The target is phage baseplate assembly protein V from Bacillales, or possibly one domain of it. Its binding site is a largely hydrophobic surface of beta strands, bordered by loops that carry aromatic and acidic side chains. The binder is a helical miniprotein of 81 residues.

Target sequence: MRVQVGEVVVIDPANATARVKFEELDGKVSAPLRMVFSQTLKTKHYSMPSVGEHVLCLFTKETEGFILGSFYSEETEPPRNDPSKYVKAYEDGSLIEYDTVSHTLSLDIVGDIHIRSGAGNIVTVNGQMLSNTGTLTPKGSG

Starting binder sequence: GFLMAWYAKASPAQILAAFKEIAENTKVVVPMLKKEGADDEEKKDIKVLEEIIQAMEEILKDGEPTKKRVEGLEKLLDRLS

Folding the sequences together gives this model.
Amino acid sequence: MRVQVGEVVVIDPANATARVKFEELDGKVSAPLRMVFSQTLKTKHYSMPSVGEHVLCLFTKETEGFILGSFYSEETEPPRNDPSKYVKAYEDGSLIEYDTVSHTLSLDIVGDIHIRSGAGNIVTVNGQMLSNTGTLTPKGSG
Amino acid sequence: GFLMAWYAKASPAQILAAFKEIAENTKVVVPMLKKEGADDEEKKDIKVLEEIIQAMEEILKDGEPTKKRVEGLEKLLDRLS
């Protein structure tokens, strides 16, 4: 097995793979490498890297391997510098954060936030039902 | 190597966030490698991967990615290359 750091140059979202360029190998580009997610069968996790991300690769065979994770590079910084904050920051400027010190969930979303339960179910805030009608209003009442 | 070059410029929070992600993902990969039927050489590499996970988890538990610990982790990674 071999470990190598490289830069993502091609993504294949449908197959959850990416191809990686290795500067240390004269710019050679890998075959498709599998992204790793914690659950992939019934409950599924999915998050593709961007082109330009620096990633750690594990080659299990000469042309087969995994992408184990991304590193923040000189070109990018983490969205926070605080270990109490669990953050997803999106390219459009949207942010989802939970802070274990203030015990606060923050949603700062550029677009709409949709909160929906299934038919015959409820949404509550502090034990009280949201909505004056018991159902959420459809989009488009301009 | 690359890990120490990155360590010199990264904040502690950056280092911990990366190690958390990589340790979690490597924990997914190790059982898959064991199921594929490993020969003696592959078993040695799997043990190195488990040592890498343990080293990252110790750094995460302490919350302090010291230069010495990150150098030790780089040496473990180099045993796979």

All structures and binding outcomes here come from a computational model, and none is measured.

At the start, binder helix 2 lies across the site, with Ile22 against the target's Leu56, Leu68 and Phe71. Helix 1 sets Phe2 on target Val5 and Trp6 on target Phe71, while helices 3 and 4 meet the target's N-terminal end. Each variant makes one change to the working design, meaning the best design so far, and is compared with it.

Checked in silico, Q14A looks like a wash. In the starting design, Gln14 of binder helix 2 rests against target Pro78. The alanine cannot be placed reliably, so there is no structural explanation to offer, and the working design keeps its glutamine.

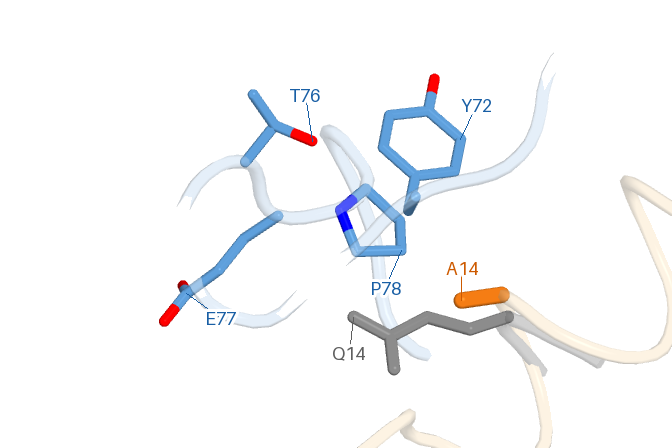
Q14A beside target Tyr72, Thr76, Glu77 and Pro78, with the old side chain in gray, the new one in orange and target residues in blue. Each close-up shows one of several predicted models, with close polar atoms joined by dashes; some don't hold up in repeat predictions, and the text doesn't count them.

With G1S, predicted association with the target seems to hold. This position is the binder's N-terminal tip, where neither glycine nor serine makes lasting contact with the target. The change is not carried forward.

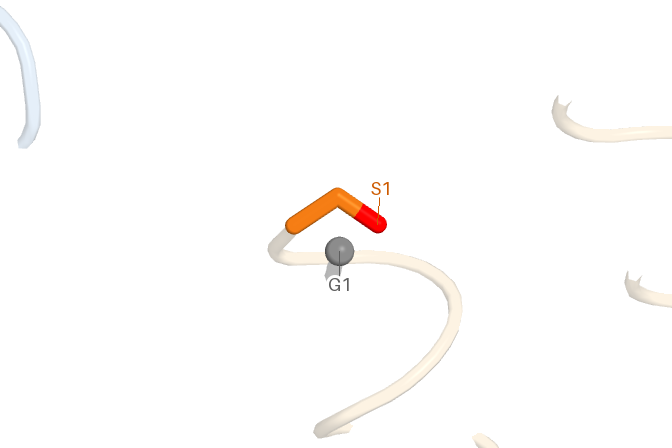
G1S, with no target residue near enough to be drawn.

As for I22M, the binder is predicted to hold the target more loosely. Ile22 sits on the hydrophobic patch of target Leu56, Leu68 and Phe71. Methionine is also nonpolar, but it is longer and more flexible, and may fit less snugly than a branched side chain. Its modelled position is too uncertain to confirm this. Ile22 stays.

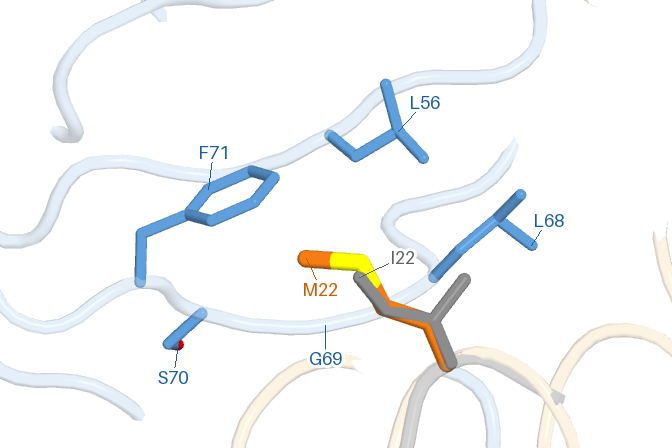
I22M among target Leu56, Leu68, Gly69, Ser70 and Phe71.

When it comes to A18S, computed binding gets much better. Ala18, in binder helix 2, leans on target Phe71. Serine preserves that contact and adds a hydrogen bond to the backbone of target Tyr72. Elsewhere, binder Leu3 now meets Phe71, and binder Gln14 forms a hydrogen bond with target Glu77. The likely lesson is that a small hydroxyl can satisfy a backbone polar group with little added bulk. This variant becomes the working design.

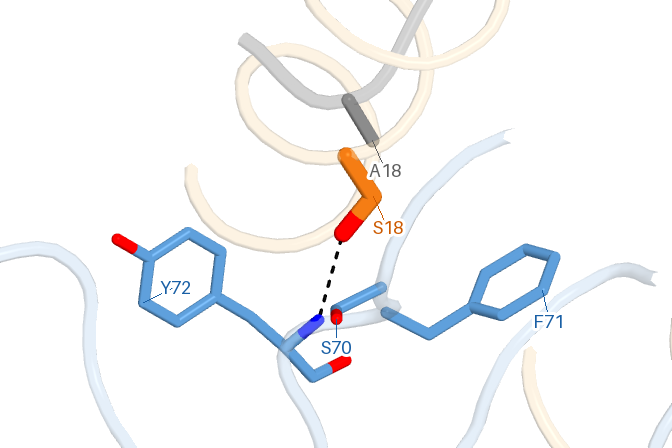
A18S next to target Ser70, Phe71 and Tyr72.

Judged against the working design, I22F confers diminished predicted binding. The ring touches the same target residues as isoleucine does: Leu56, Leu68, Gly69 and Phe71. Its neighbours, however, rearrange. Binder Phe2 leaves Phe71 and picks up target Val3 and Leu56, binder Leu3 also loses Phe71, and binder Gln14 loses its bond to Glu77. Together with the methionine result, this suggests that the patch needs isoleucine's compact shape as well as its hydrophobicity. The change is dropped.

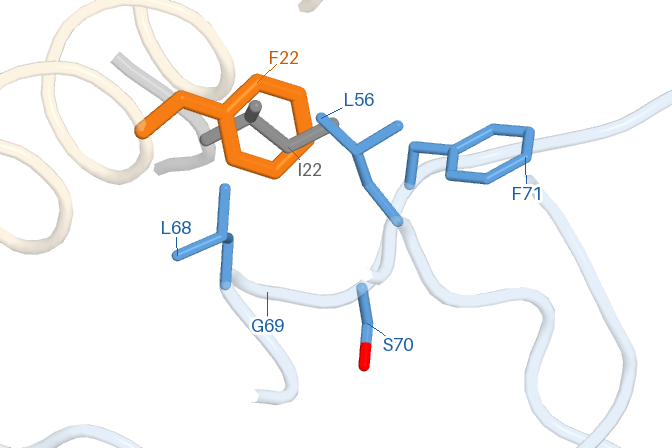
I22F among target Leu56, Leu68, Gly69, Ser70 and Phe71.

Variant F2V, modelled against the target, shows a loss in affinity. In the working design, binder Phe2 spans target Val5 and Phe71. Valine keeps only Val5, presumably because it is too short to reach the aromatic ring. Phe2 is retained.

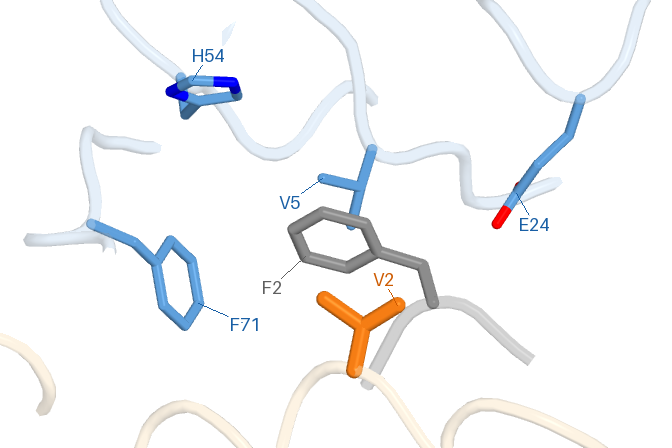
F2V near target Val5, Glu24, His54 and Phe71.

Tested computationally, F2I looks like a downgrade. Isoleucine touches target Val5 and Glu24 but misses Phe71, trading an aromatic partner for an acidic one that suits it poorly. Binder Leu3 also loses Phe71, and binder Ile22 loses both Leu68 and Phe71, so the ring at position 2 may help organize the packing around it. The working design is unchanged.

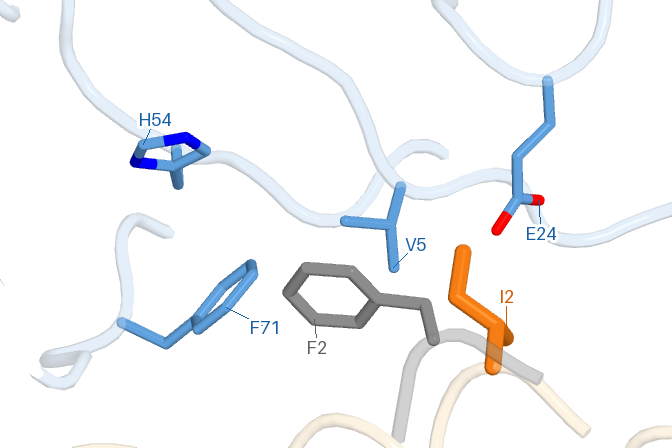
F2I near target Val5, Glu24, His54 and Phe71.

With F2A, the modelled association seems to deteriorate. Alanine gives up target Val5 and Phe71 and only grazes Glu24. Binder Leu3 comes off Phe71, and binder Ile22 off Leu68. A new contact between binder Glu42 and target Met1 apparently cannot make up for the missing ring, and the change is set aside.

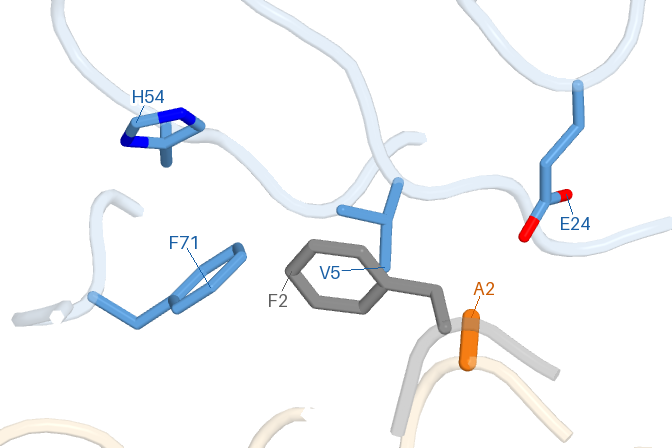
F2A near target Val5, Glu24, His54 and Phe71.

As for L33Y, the expected result is looser binding. Leu33 of binder helix 2 contacts target Met1 and Thr60. Tyrosine keeps both, reaches Phe66 and hydrogen bonds to Thr60, but a backbone hydrogen bond between binder Ser81 and target Met1 disappears. Accommodating the larger ring may disturb the chain ends, a reminder that extra local contacts can have a cost elsewhere. Leu33 stays.

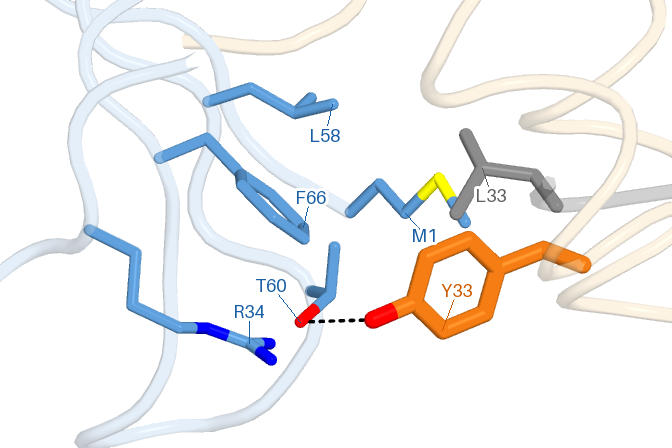
L33Y with target Met1, Arg34, Leu58, Thr60 and Phe66.

When it comes to G1S, now made in the design carrying Ser18, predicted binding gets better. Again neither residue has a stable contact with the target, and the only difference noted elsewhere is that binder Leu3 loses target Phe71. The contacts do not explain the gain. Ser1 joins Ser18 in the working design.

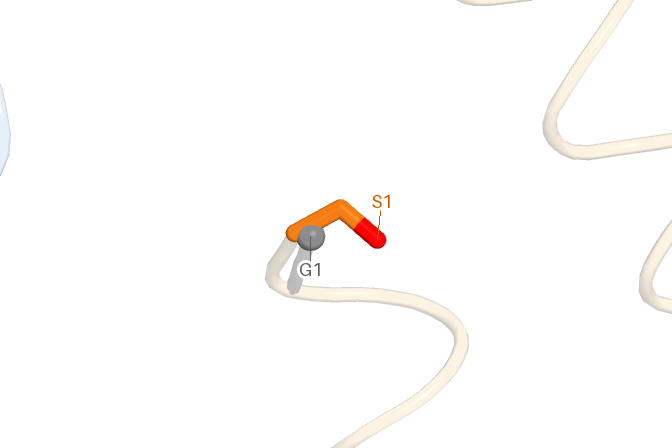
G1S, with no target residue within drawing range.

Judged against this working design, Q14A confers greatly improved computed binding. Here Gln14 lies against target Tyr72, Ser73, Glu77 and Pro78, with hydrogen bonds to Glu77 and to the backbones of Ser73 and Thr76. Alanine touches only Tyr72, and binder Ser11, in the loop before helix 2, now bonds to Glu77. A small side chain plausibly lets the target loop settle more comfortably against the binder. The same change is neutral in the starting design, so its value appears to depend on the surrounding sequence. Ala14 is carried forward.

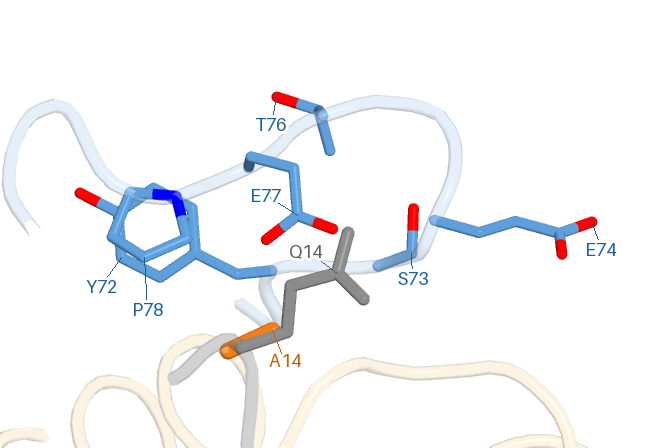
Q14A beside target Tyr72, Ser73, Glu74, Thr76, Glu77 and Pro78.

Variant F2L shows a large loss in predicted affinity. Leucine contacts target Glu24 in place of Val5 and Phe71. Farther away, binder Ile46 loses target Met1, and binder Leu80 loses its backbone hydrogen bond with target Val3. Every aliphatic replacement tried at position 2 misses Phe71, which points to a need for the reach and flat face of an aromatic ring. Phe2 remains.

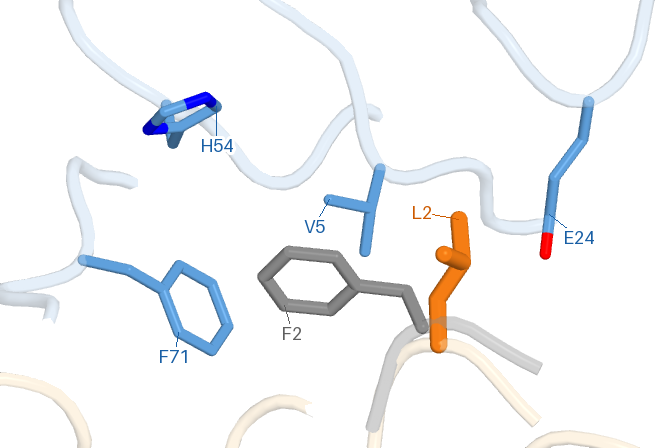
F2L near target Val5, Glu24, His54 and Phe71.

Checked in silico, S18W looks like a severe downgrade. Tryptophan still touches target Phe71 and adds Leu56, but it bonds to the backbone of Ser70 instead of Tyr72. Binder Phe2 loses Phe71, binder Ala14 loses Tyr72, and the bond from binder Ser11 to Glu77 breaks. The bulky indole probably pushes the target loop away from its partners. Ser18 is kept.

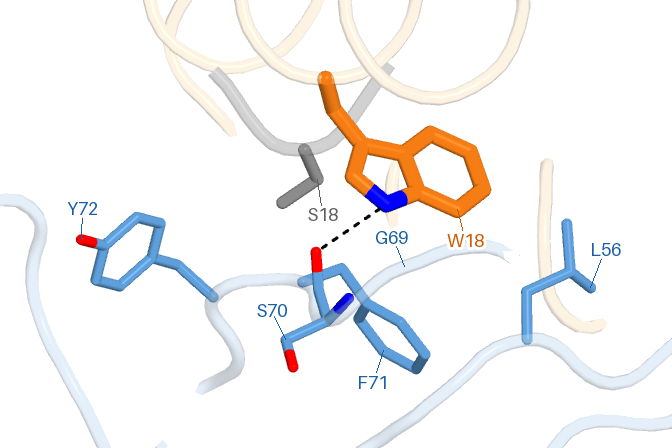
S18W among target Leu56, Gly69, Ser70, Phe71 and Tyr72.

With A14W, computed association seems to deteriorate sharply. Where alanine meets only target Tyr72, tryptophan also spreads over Ser73, Glu74, Glu77 and Pro78. Yet binder Ser11 loses its bond to Glu77, and binder Ile46 loses target Met1. The broader contact may simply reflect crowding of a polar loop. The working design keeps Ala14.

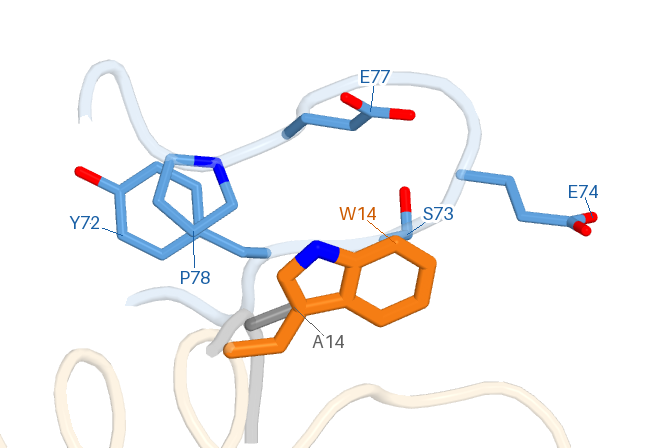
A14W beside target Tyr72, Ser73, Glu74, Glu77 and Pro78.

As for A14L, binding is predicted to be far looser. Leucine extends beyond target Tyr72 to Ser73 and Pro78. Again binder Ser11 loses Glu77 and binder Ile46 loses Met1, and binder Lys9 also parts from target Glu74. Glutamine, tryptophan and leucine differ in chemistry, yet all lack the Ser11 bond, so size is the likeliest common problem. The change is discarded.

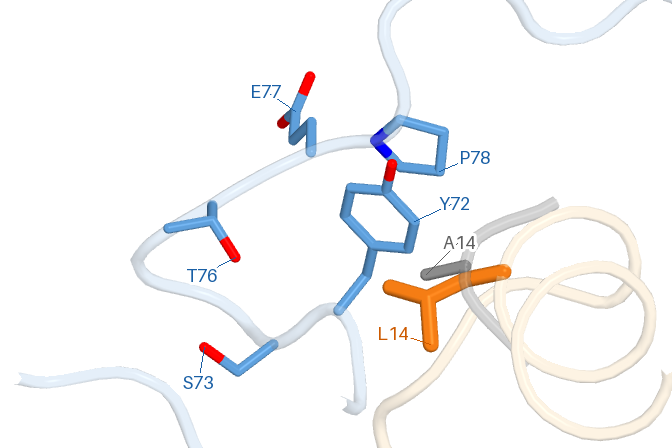
A14L beside target Tyr72, Ser73, Thr76, Glu77 and Pro78.

When it comes to K9R, modelled binding stays about where it was. Lys9 of binder helix 1 rests against target Glu74, and arginine turns that contact into a salt bridge. Charge pairs at the edge of an interface often yield little because water competes for both partners, which may be the case here. Lys9 is retained.

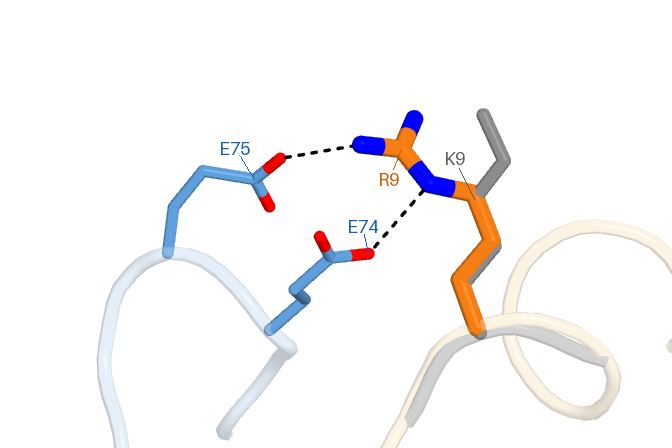
K9R next to target Glu74 and Glu75.

The best design overall is G1S/Q14A/A18S. It is predicted to bind far better than the start, and its interface is modelled with confidence.

Final binder sequence: SFLMAWYAKASPAAILASFKEIAENTKVVVPMLKKEGADDEEKKDIKVLEEIIQAMEEILKDGEPTKKRVEGLEKLLDRLS

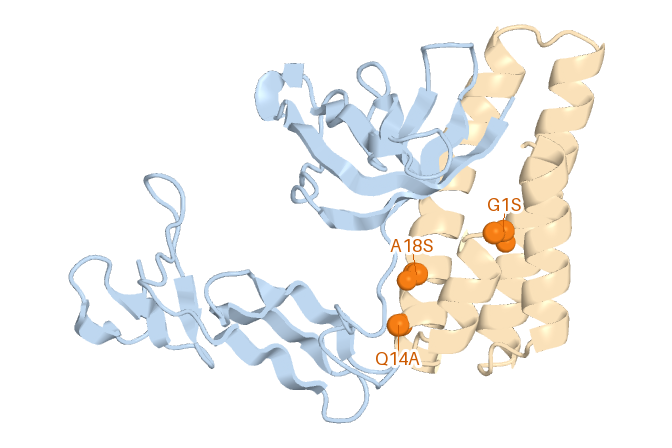
The whole final complex, with the target in pale blue, the binder in pale orange and the side chains that differ from the start as orange spheres.

The predictions favor a binder that fits closely around target Phe71 and leaves room for the loop that follows it. That means phenylalanine at binder position 2 to span target Val5 and Phe71, and isoleucine at 22 for the patch around Leu56 and Leu68. Facing the loop, they favor small residues: serine at 18 to bond to the Tyr72 backbone and, in that setting, alanine at 14, with binder Ser11 bonding to Glu77. Serine at position 1 is also favored once Ser18 is present, for no evident structural reason.

The rest of the modelled interface is mostly unprobed. Binder Trp6 and Asn25 hydrogen bond to the target backbone at Tyr72 and Leu68, binder Val28, Val29 and Met32 cover target Val36 and Phe66, and helices 3 and 4 hold the target's N-terminal segment. Arginine at binder position 9 offers no clear predicted benefit. The choices to avoid, by these predictions, are aliphatic residues at 2, methionine or phenylalanine at 22, tyrosine in place of leucine at 33, and bulky side chains at 14 or 18, however many contacts they seem to add.